# Shaping an antibody interface with YffB

The target is the protein YffB from Pseudomonadota: MTQIFGIKNCDTIKKAKKWLDENQVEYTFHDYRVDGLDRNWLEKTESQLGWEKLLNQRGTTFRQLSDEQKHNLDRESAIELMLSAPAMIKRPVLIHNEQYFLGFKPADYEVIFNS

The starting binder is an antibody Fv: VH: EVQLVESGGGLVQPGGSLRLSCAASGFTFSYYAMNWVRQAPGKGLEWVGEIYILEEEPTTHYAESVKGRFTISRDDSKNSLYLQMNSLKTEDTAVYYCARLGFPEGGGDDEDEEKAPWGQGTTVTVSS VL: DIVMTQTPLSLSVTPGQPASISCKSSQSLEFSKGNYYLNWVLQKPGQSPQRLIYEASNLDSGVPDRFSGSGSGTDFTLKISRVEAEDVGVYYCMQIKKPPTFGQGTKLEIK

Predicted starting complex, target first:
């Protein structure tokens, strides 16, 4: 059971899909902007990965937030930000056999799928 | 490899116009915010402006020194960034660089996403 | 705009000696705990600028470990433990909080 989540047309998603295809892994792709973003799913995902890793604070969407929105970030405010702008969710999120992983590196996927 | 190559610089008179281009390769161009930075002869670096996608909408910002005279655009199908410079002044004389100064929208831990390439620059001289 | 102030503006260093460059911003560059919108950029003679350090303390790939960055809030430092001839050029601190601005630059020369 392999699912990847993110936003299509991003370099990291394209590379992850390419690796999975080349390694004959069957997977589903969930695009937050097309297929939606469920609060319960995001809260579960956050509990597994941690909001500090999951929230992209380096991208342009976060950079354009007000100082008040950035001030005193915590779990609740981070989840609200990611729900309002899925571009702030780091990607891909990989769920493989009920285990959660963030980002794509070929070496990491080699370990994940060969264990 | 990730590369940026500027072109279109030259000599122009005050009040004239010039269009600079920046060709990008080795990354998904449409995904990244792009910047113009300039350097006057013997001077430091000065940010000129940026273009990026915010909530699927193209967004630009400019330094006050060029606002209203310069226009940044991009053609994602050609992996190209442009700077249209109008009403040029002698103080616009500089080497102009295109650069990726920040991370992509929604970034990840991908090695390519941590790069911050600069082009080699193109020279604009505004002189009568 | 966020004003970036570098000191000194010029350094003349004997090879093998340490060097230190200070950068101060007019407002905090912290965007999350321990993370700052502060980069260091080197422009070697006749070359385009290149980033050396991002987020105040992280070395870019290929940058020698004799370089280090530190600081927090508004006060940042670039250090070179042993200056080599290849280190000559102009060092800029740069913030990318909004809108990007640069320090004046610090020219490093060999005595």
């Amino acid at each position: 059971m392999t699912q990847i989540f993110g936003i299509k047309n991003c370099d990291t998603i394209k590379k992850a899909k390419k690796w999975l295809d080349e390694n004959q892994v069957e997977y589903t792709f969930h695009d937050y902007r097309v297929d939606g973003l469920d609060r319960n799913w995001l809260e579960k995902t956050e509990s597994q990965l941690g909001w500090e890793k999951l929230l992209n604070q380096r991208g342009t969407t976060f950079r354009q937030l007000s100082d008040e929105q950035k001030h005193n970030l915590d779990r609740e405010s981070a989840i609200e930000l990611m729900l309002s702008a899925p571009a702030m969710i780091k990607r891909p999120v990989l769920i493989h056999n009920e285990q959660y992983f963030l980002g794509f590196k070929p070496a990491d996927y080699e370990v994940i799928f060969n264990s | 490899e990730v590369q940026l190559v500027e072109s279109g610089g030259g000599l122009v008179q005050p009040g004239g116009s010039l269009r600079l281009s920046c060709a990008a390769s080795g990354f998904t161009f449409s995904y990244y915010a792009m910047n113009w930075v300039r350097q006057a002869p013997g001077k430091g670096l000065e940010w000129v402006g940026e273009i990026y996608i915010l909530e699927e909408e193209p967004t630009t910002h400019y330094a006050e020194s060029v606002k209203g005279r310069f226009t940044i655009s991009r053609d994602d199908s050609k992996n190209s960034l442009y700077l249209q410079m109008n009403s040029l002044k002698t103080e616009d004389t500089a080497v102009y660089y295109c650069a990726r100064l920040g991370f992509p929208e929604g970034g990840g831990d991908d090695e390519d996403e941590e790069k911050a390439p600069w082009g080699q620059g193109t020279t604009v001289t505004v002189s009568s | 705009d966020i004003v970036m102030t570098q000191t000194p503006l010029s350094l003349s260093v004997t090879p093998g000696q340490p060097a230190s460059i200070s950068c101060k911003s007019s407002q905090s560059l912290e965007f999350s705990k321990g993370n700052y919108y502060l980069n260091w950029v080197l422009q070697k003679p006749g070359q385009s600028p290149q980033r050396l350090i991002y987020e105040a303390s992280n070395l870019d790939s290929g940058v020698p470990d004799r370089f280090s960055g530190s600081g927090s809030g508004t006060d940042f430092t670039l250090k070179i433990s042993r200056v080599e001839a290849e280190d000559v050029g102009v060092y800029y601190c740069m913030q990318i909080k909004k809108p990007p601005t640069f320090g004046q630059g610090t020219k490093l020369e060999i005595k």

Binder residues are marked HC (heavy chain) or LC (light chain), and all others belong to the target. Numbering is sequential along each chain. Nothing here is measured: structures and binding effects alike are computational predictions.

The site is rich in basic residues, including Lys15, Arg33, Arg58, Arg63 and Arg91. It also offers a polar stretch from Asn9 to Thr12 and a helical surface bearing Thr60, Thr61 and Gln64. Each mutant is built on, and compared with, the best design so far, called the template.

## Around Arg91 and Arg58

HC Tyr31 to Arg improves predicted affinity. The tyrosine, in CDR-H1, rests against Cys10 and hydrogen-bonds to Arg91. Arginine keeps the Cys10 contact but brings a like charge near Arg91, so the benefit may come from elsewhere. HC Thr28, HC Ser30 and HC Gly106 gain hydrogen bonds to Asp11, Asn9 and Arg91 respectively, although HC Tyr32 loses one to Asp11. This mutant becomes the template.

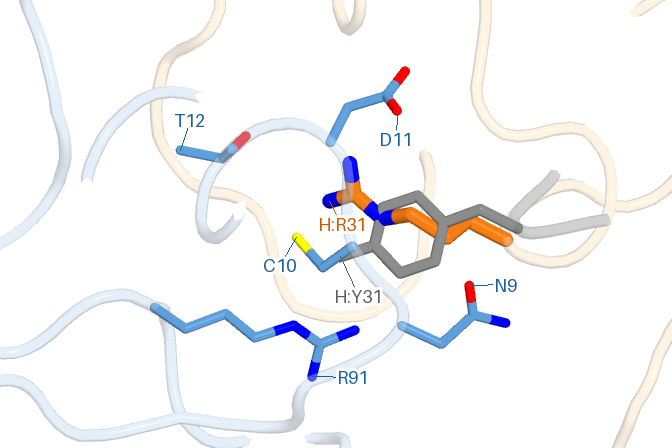
HC Tyr31 to Arg, with the old side chain gray, the new one orange, and target residues including Cys10, Asp11 and Arg91 blue. The close-ups each come from a single predicted structure, whose polar contacts are dashed; the text counts only contacts that most of the models share.

With HC Phe103 changed to Gln, modelled binding is weaker than the template's. Both side chains lie against Arg58, but an aromatic ring probably suits its flat, charged guanidinium group better. A salt bridge from HC Asp110 to Lys15 also disappears.

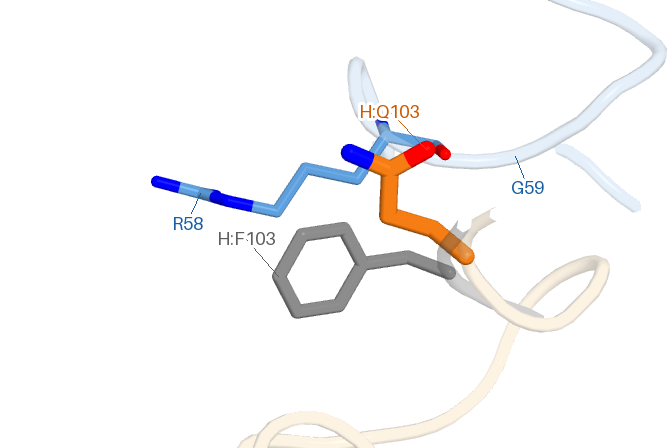
HC Phe103 to Gln beside target Arg58 and Gly59.

If LC Phe31 changes to Tyr, affinity is expected to decrease. Either ring contacts Gln57 and Phe62, so local packing does not explain the result. The losses lie elsewhere, in hydrogen bonds to Asn9 and Ala87 and a salt bridge to Lys15.

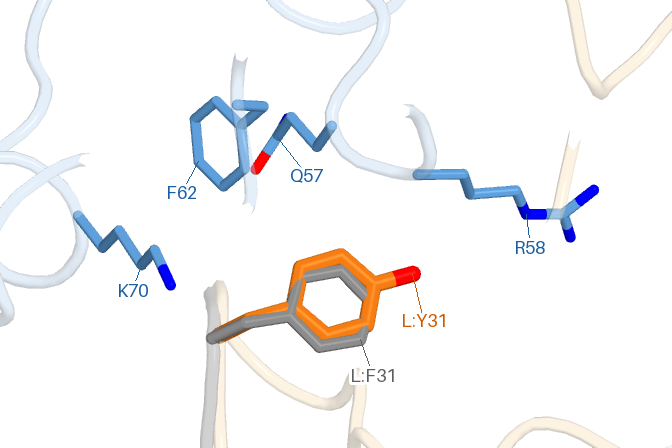
LC Phe31 to Tyr beside target Gln57 and Phe62.

## The Thr60 helix and nearby loops

Given HC Tyr52 to Phe and HC Glu114 to Leu, the binder's predicted hold tightens. HC Tyr52 sits against Thr60, while phenylalanine, lacking the hydroxyl, contacts both Thr60 and Gln64. HC position 114 only grazes Arg58 in either form, and HC Arg31 gains a salt bridge to Asp11. Better packing on the helix is plausible, but neither substitution is tested alone. Both enter the template.

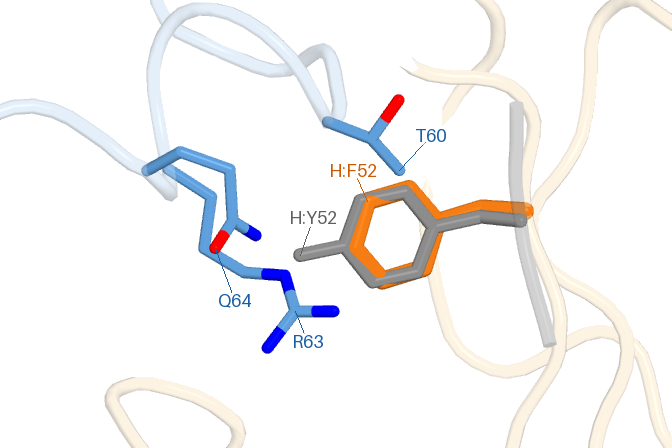
HC Tyr52 to Phe beside target Thr60, Arg63 and Gln64.

For HC Ser30 to Ile with HC Gly106 to Arg, the computed verdict is greatly weakened binding. The serine scarcely reaches Asn9, whereas the glycine forms backbone hydrogen bonds with Ala87 and Arg91. The mutant cannot be placed reliably on the target, so its contacts are unknown. A bulky cation may disrupt that close approach to Arg91, though the isoleucine could contribute.

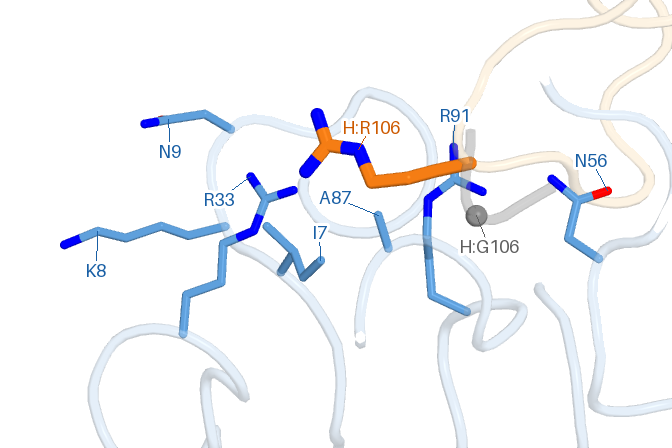
HC Gly106 to Arg with target Asn56, Ala87 and Arg91.

HC Leu54 to Ile leaves predicted affinity essentially unaltered. Leucine touches Thr61 and Gln64, and its isomer touches Thr60 and Thr61, apparently an even exchange of nonpolar contact. The template keeps leucine.

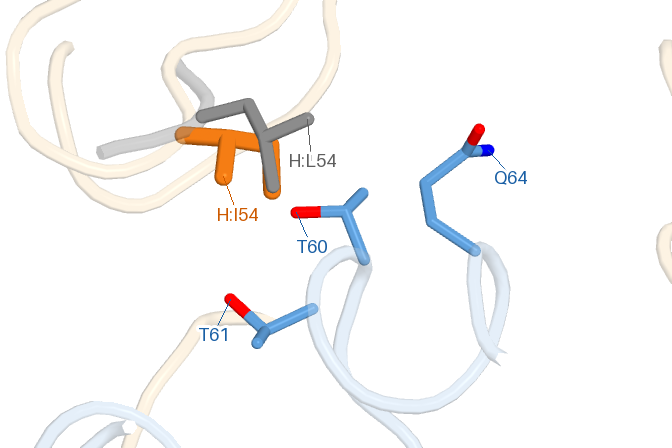
HC Leu54 to Ile beside target Thr60, Thr61 and Gln64.

## The charges at Arg58 and Asp11

With LC Glu55 changed to Asp, modelled binding is about the same as the template's. The shorter acid gives up packing against Arg58 but preserves the salt bridge, suggesting that charge matters more than length here. Glutamate stays.

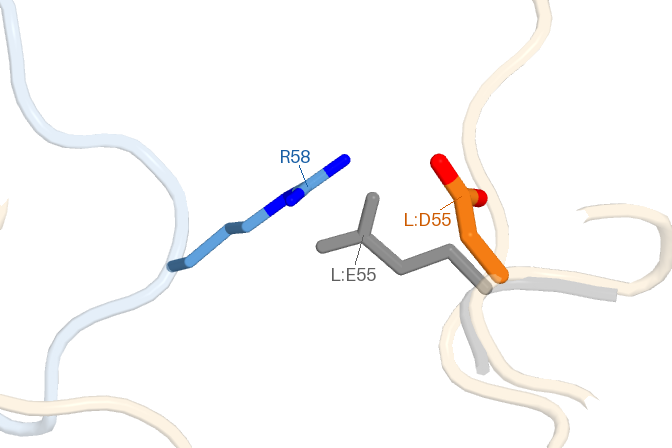
LC Glu55 to Asp beside target Arg58.

If HC Thr28 changes to Leu, affinity is expected to fall. Leucine retains the hydrogen bond from its own backbone to Asp11 and adds contact with Asn9, but loses two other hydrogen bonds to Asp11. Extra nonpolar surface seems a poor replacement for threonine's hydroxyl.

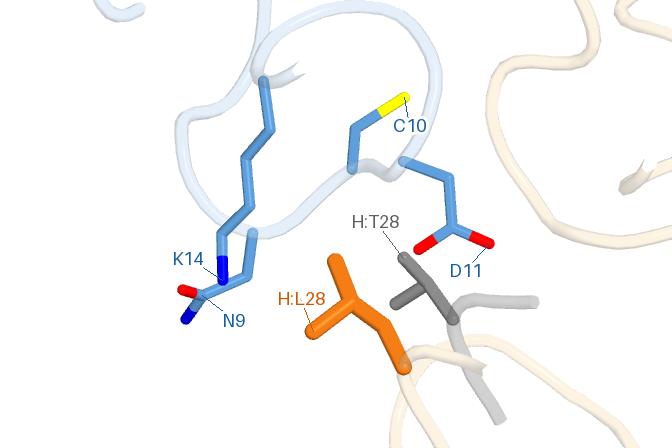
HC Thr28 to Leu beside target Asn9, Cys10 and Asp11.

## Around Arg63 and the rim

Given HC Phe52 to His and LC Tyr37 to Trp, the predicted hold loosens sharply. Histidine still meets Thr60 and Gln64. Tryptophan keeps the Arg63 contact and adds Arg58, but lacks the tyrosine's hydrogen bond to Lys70. Neighbouring binder residues lose packing on Thr61 and Phe62, despite gains elsewhere. A more polar ring, a larger ring, or both may disturb the fit.

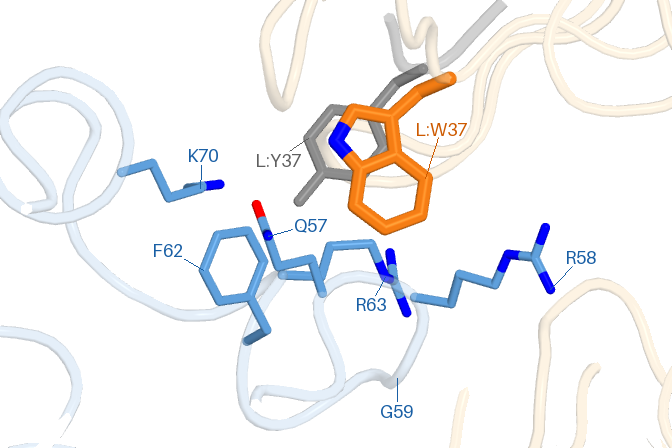
LC Tyr37 to Trp beside target Arg58, Arg63 and Lys70.

For LC Glu30 to Asp with LC Tyr54 to Phe, the computed verdict is little change. LC position 30 loses a backbone hydrogen bond to His71, while LC position 54, in the framework, only brushes Arg58 with either ring. Both appear peripheral, and neither substitution is kept.

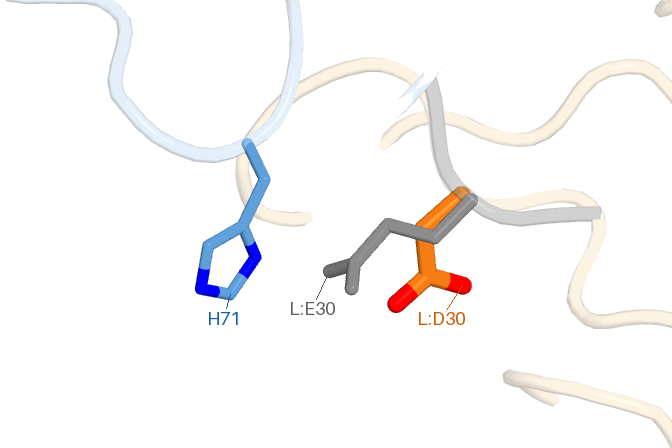
LC Glu30 to Asp beside target His71.

HC Ala33 to Asn compromises predicted affinity. Alanine hardly meets Thr60, and asparagine hydrogen-bonds to it. However, HC Phe52 loses contact with Gln64, and Asp11 loses a hydrogen bond and its salt bridge to HC Arg31. Accommodating the larger side chain may cost more than its new bond returns.

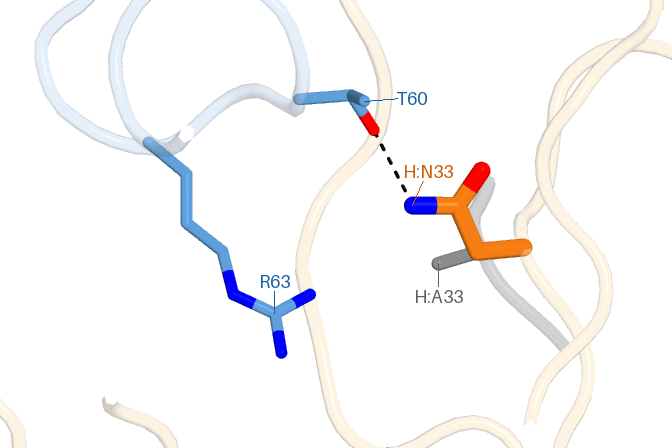
HC Ala33 to Asn beside target Thr60 and Arg63.

With HC Glu55 changed to Phe, modelled binding roughly matches the template's. Glutamate skims Ala85, and the ring skims Ser84 and Ala85, presumably burying too little surface to help. The template is unchanged.

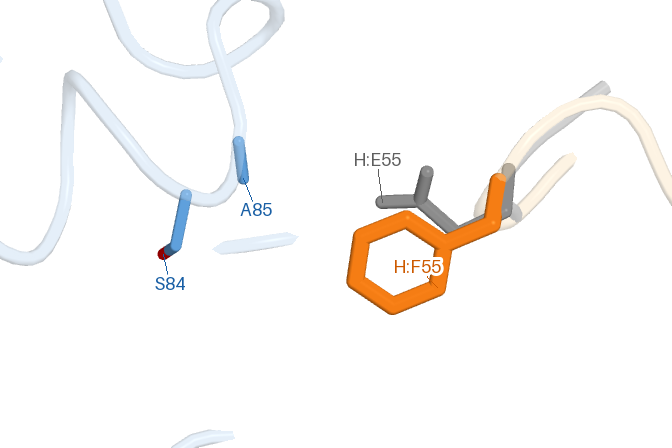
HC Glu55 to Phe beside target Ser84 and Ala85.

## Arg91 and the Lys15 helix

If HC Arg31 changes to Asp, affinity is expected to increase. Arginine contacts Cys10 and bonds with Asp11 and Thr12, but sits near the positive Arg91. Aspartate trades these contacts for a salt bridge with Arg91, a charge match that may explain why it outranks both arginine and tyrosine. Elsewhere, several hydrogen bonds are exchanged and HC Asp109 gains a salt bridge to Lys105. This mutant becomes the template.

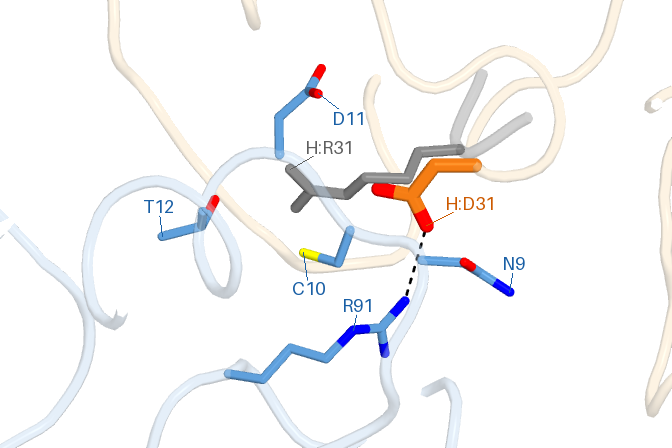
HC Arg31 to Asp beside target Cys10, Asp11, Thr12 and Arg91.

Given HC Glu113 to His and LC Asn58 to Arg, the predicted hold loosens. The glutamate, though close to the acidic Asp11, hydrogen-bonds to Thr12 and pairs with Lys15, whereas histidine makes no lasting contact. LC position 58 goes from slight contact with target Arg58 to placing a like charge beside it. Either change could account for the loss.

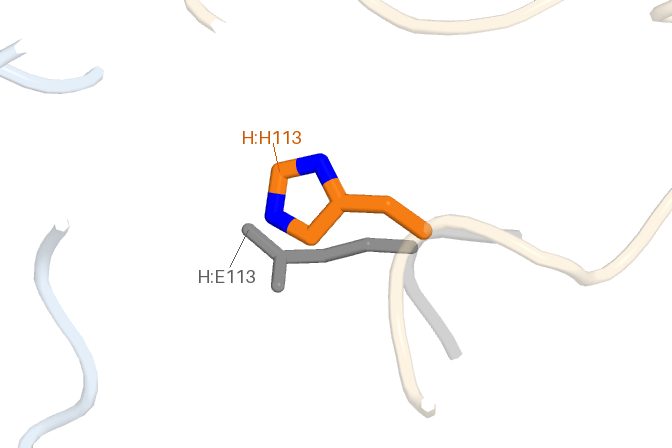
HC Glu113 to His, with the old binder laid onto the new pose and no target residue near enough to draw.

## Asp67 and the threonine pair

For LC Gln27 to Tyr, the computed verdict is about equal binding. Glutamine has no stable partner, and tyrosine hydrogen-bonds to Asp67. LC Lys97 also comes near Lys70, where repulsion may offset the gain. The substitution is not kept.

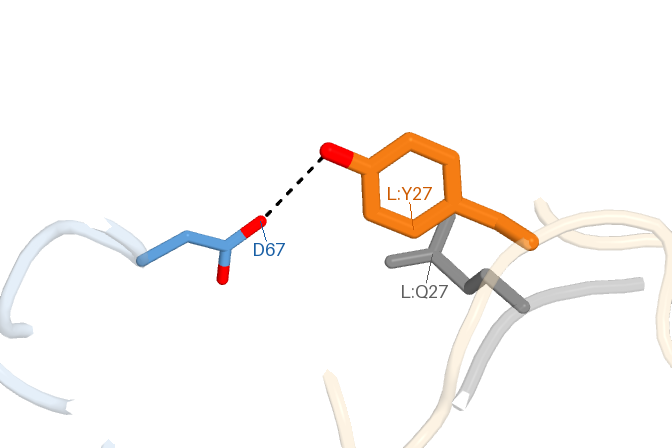
LC Gln27 to Tyr beside target Asp67.

HC Glu56 to Pro with HC Glu105 to His severely compromises predicted affinity. Proline gives up contact with Arg33. Histidine still hydrogen-bonds to Thr60 and Thr61, but loses the glutamate's bonds to their backbone, and HC Gly106 loses its bond to Arg91. A carboxylate probably suits the exposed amides at the start of this helix, although proline may also do harm by constraining CDR-H2.

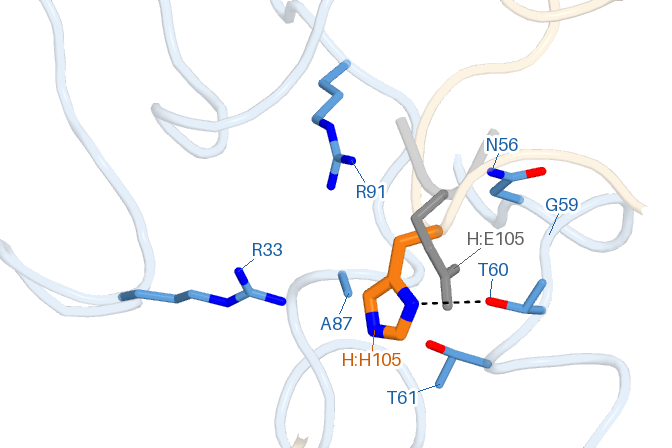
HC Glu105 to His beside target Thr60, Thr61, Ala87 and Arg91.

## The whole interface

The best design carries HC Tyr31 to Asp, HC Tyr52 to Phe and HC Glu114 to Leu, and is predicted to bind far better than the starting antibody.

Its sequence is: VH: EVQLVESGGGLVQPGGSLRLSCAASGFTFSDYAMNWVRQAPGKGLEWVGEIFILEEEPTTHYAESVKGRFTISRDDSKNSLYLQMNSLKTEDTAVYYCARLGFPEGGGDDEDELKAPWGQGTTVTVSS VL: DIVMTQTPLSLSVTPGQPASISCKSSQSLEFSKGNYYLNWVLQKPGQSPQRLIYEASNLDSGVPDRFSGSGSGTDFTLKISRVEAEDVGVYYCMQIKKPPTFGQGTKLEIK

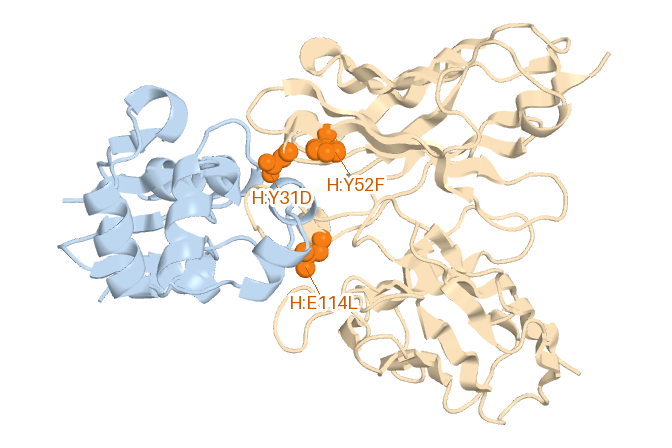
The final complex, with the target pale blue, the binder pale orange and side chains that differ from the start as orange spheres.

The predictions favor acids facing this target's basic residues, most clearly HC Asp31 opposite Arg91. In the model, HC Asp109, HC Asp110, HC Asp112 and HC Glu113 together engage Lys15 and Lys105, and HC Glu50 pairs with Arg63. Either acid at LC position 55 serves Arg58.

For packing, they favor phenylalanine at HC position 103 and LC position 31, and accept leucine or isoleucine at HC position 54. HC position 28 does better with threonine's hydroxyl, and HC position 33 with a small alanine. HC Phe52, HC Glu105, HC Gly106 and LC Tyr37 also look worth preserving, though that evidence comes from paired substitutions.

The predictions discourage placing positive charge by the target's arginines and adding bulk where the backbones meet. An extra hydrogen bond or a ring at the rim does not by itself improve predicted binding.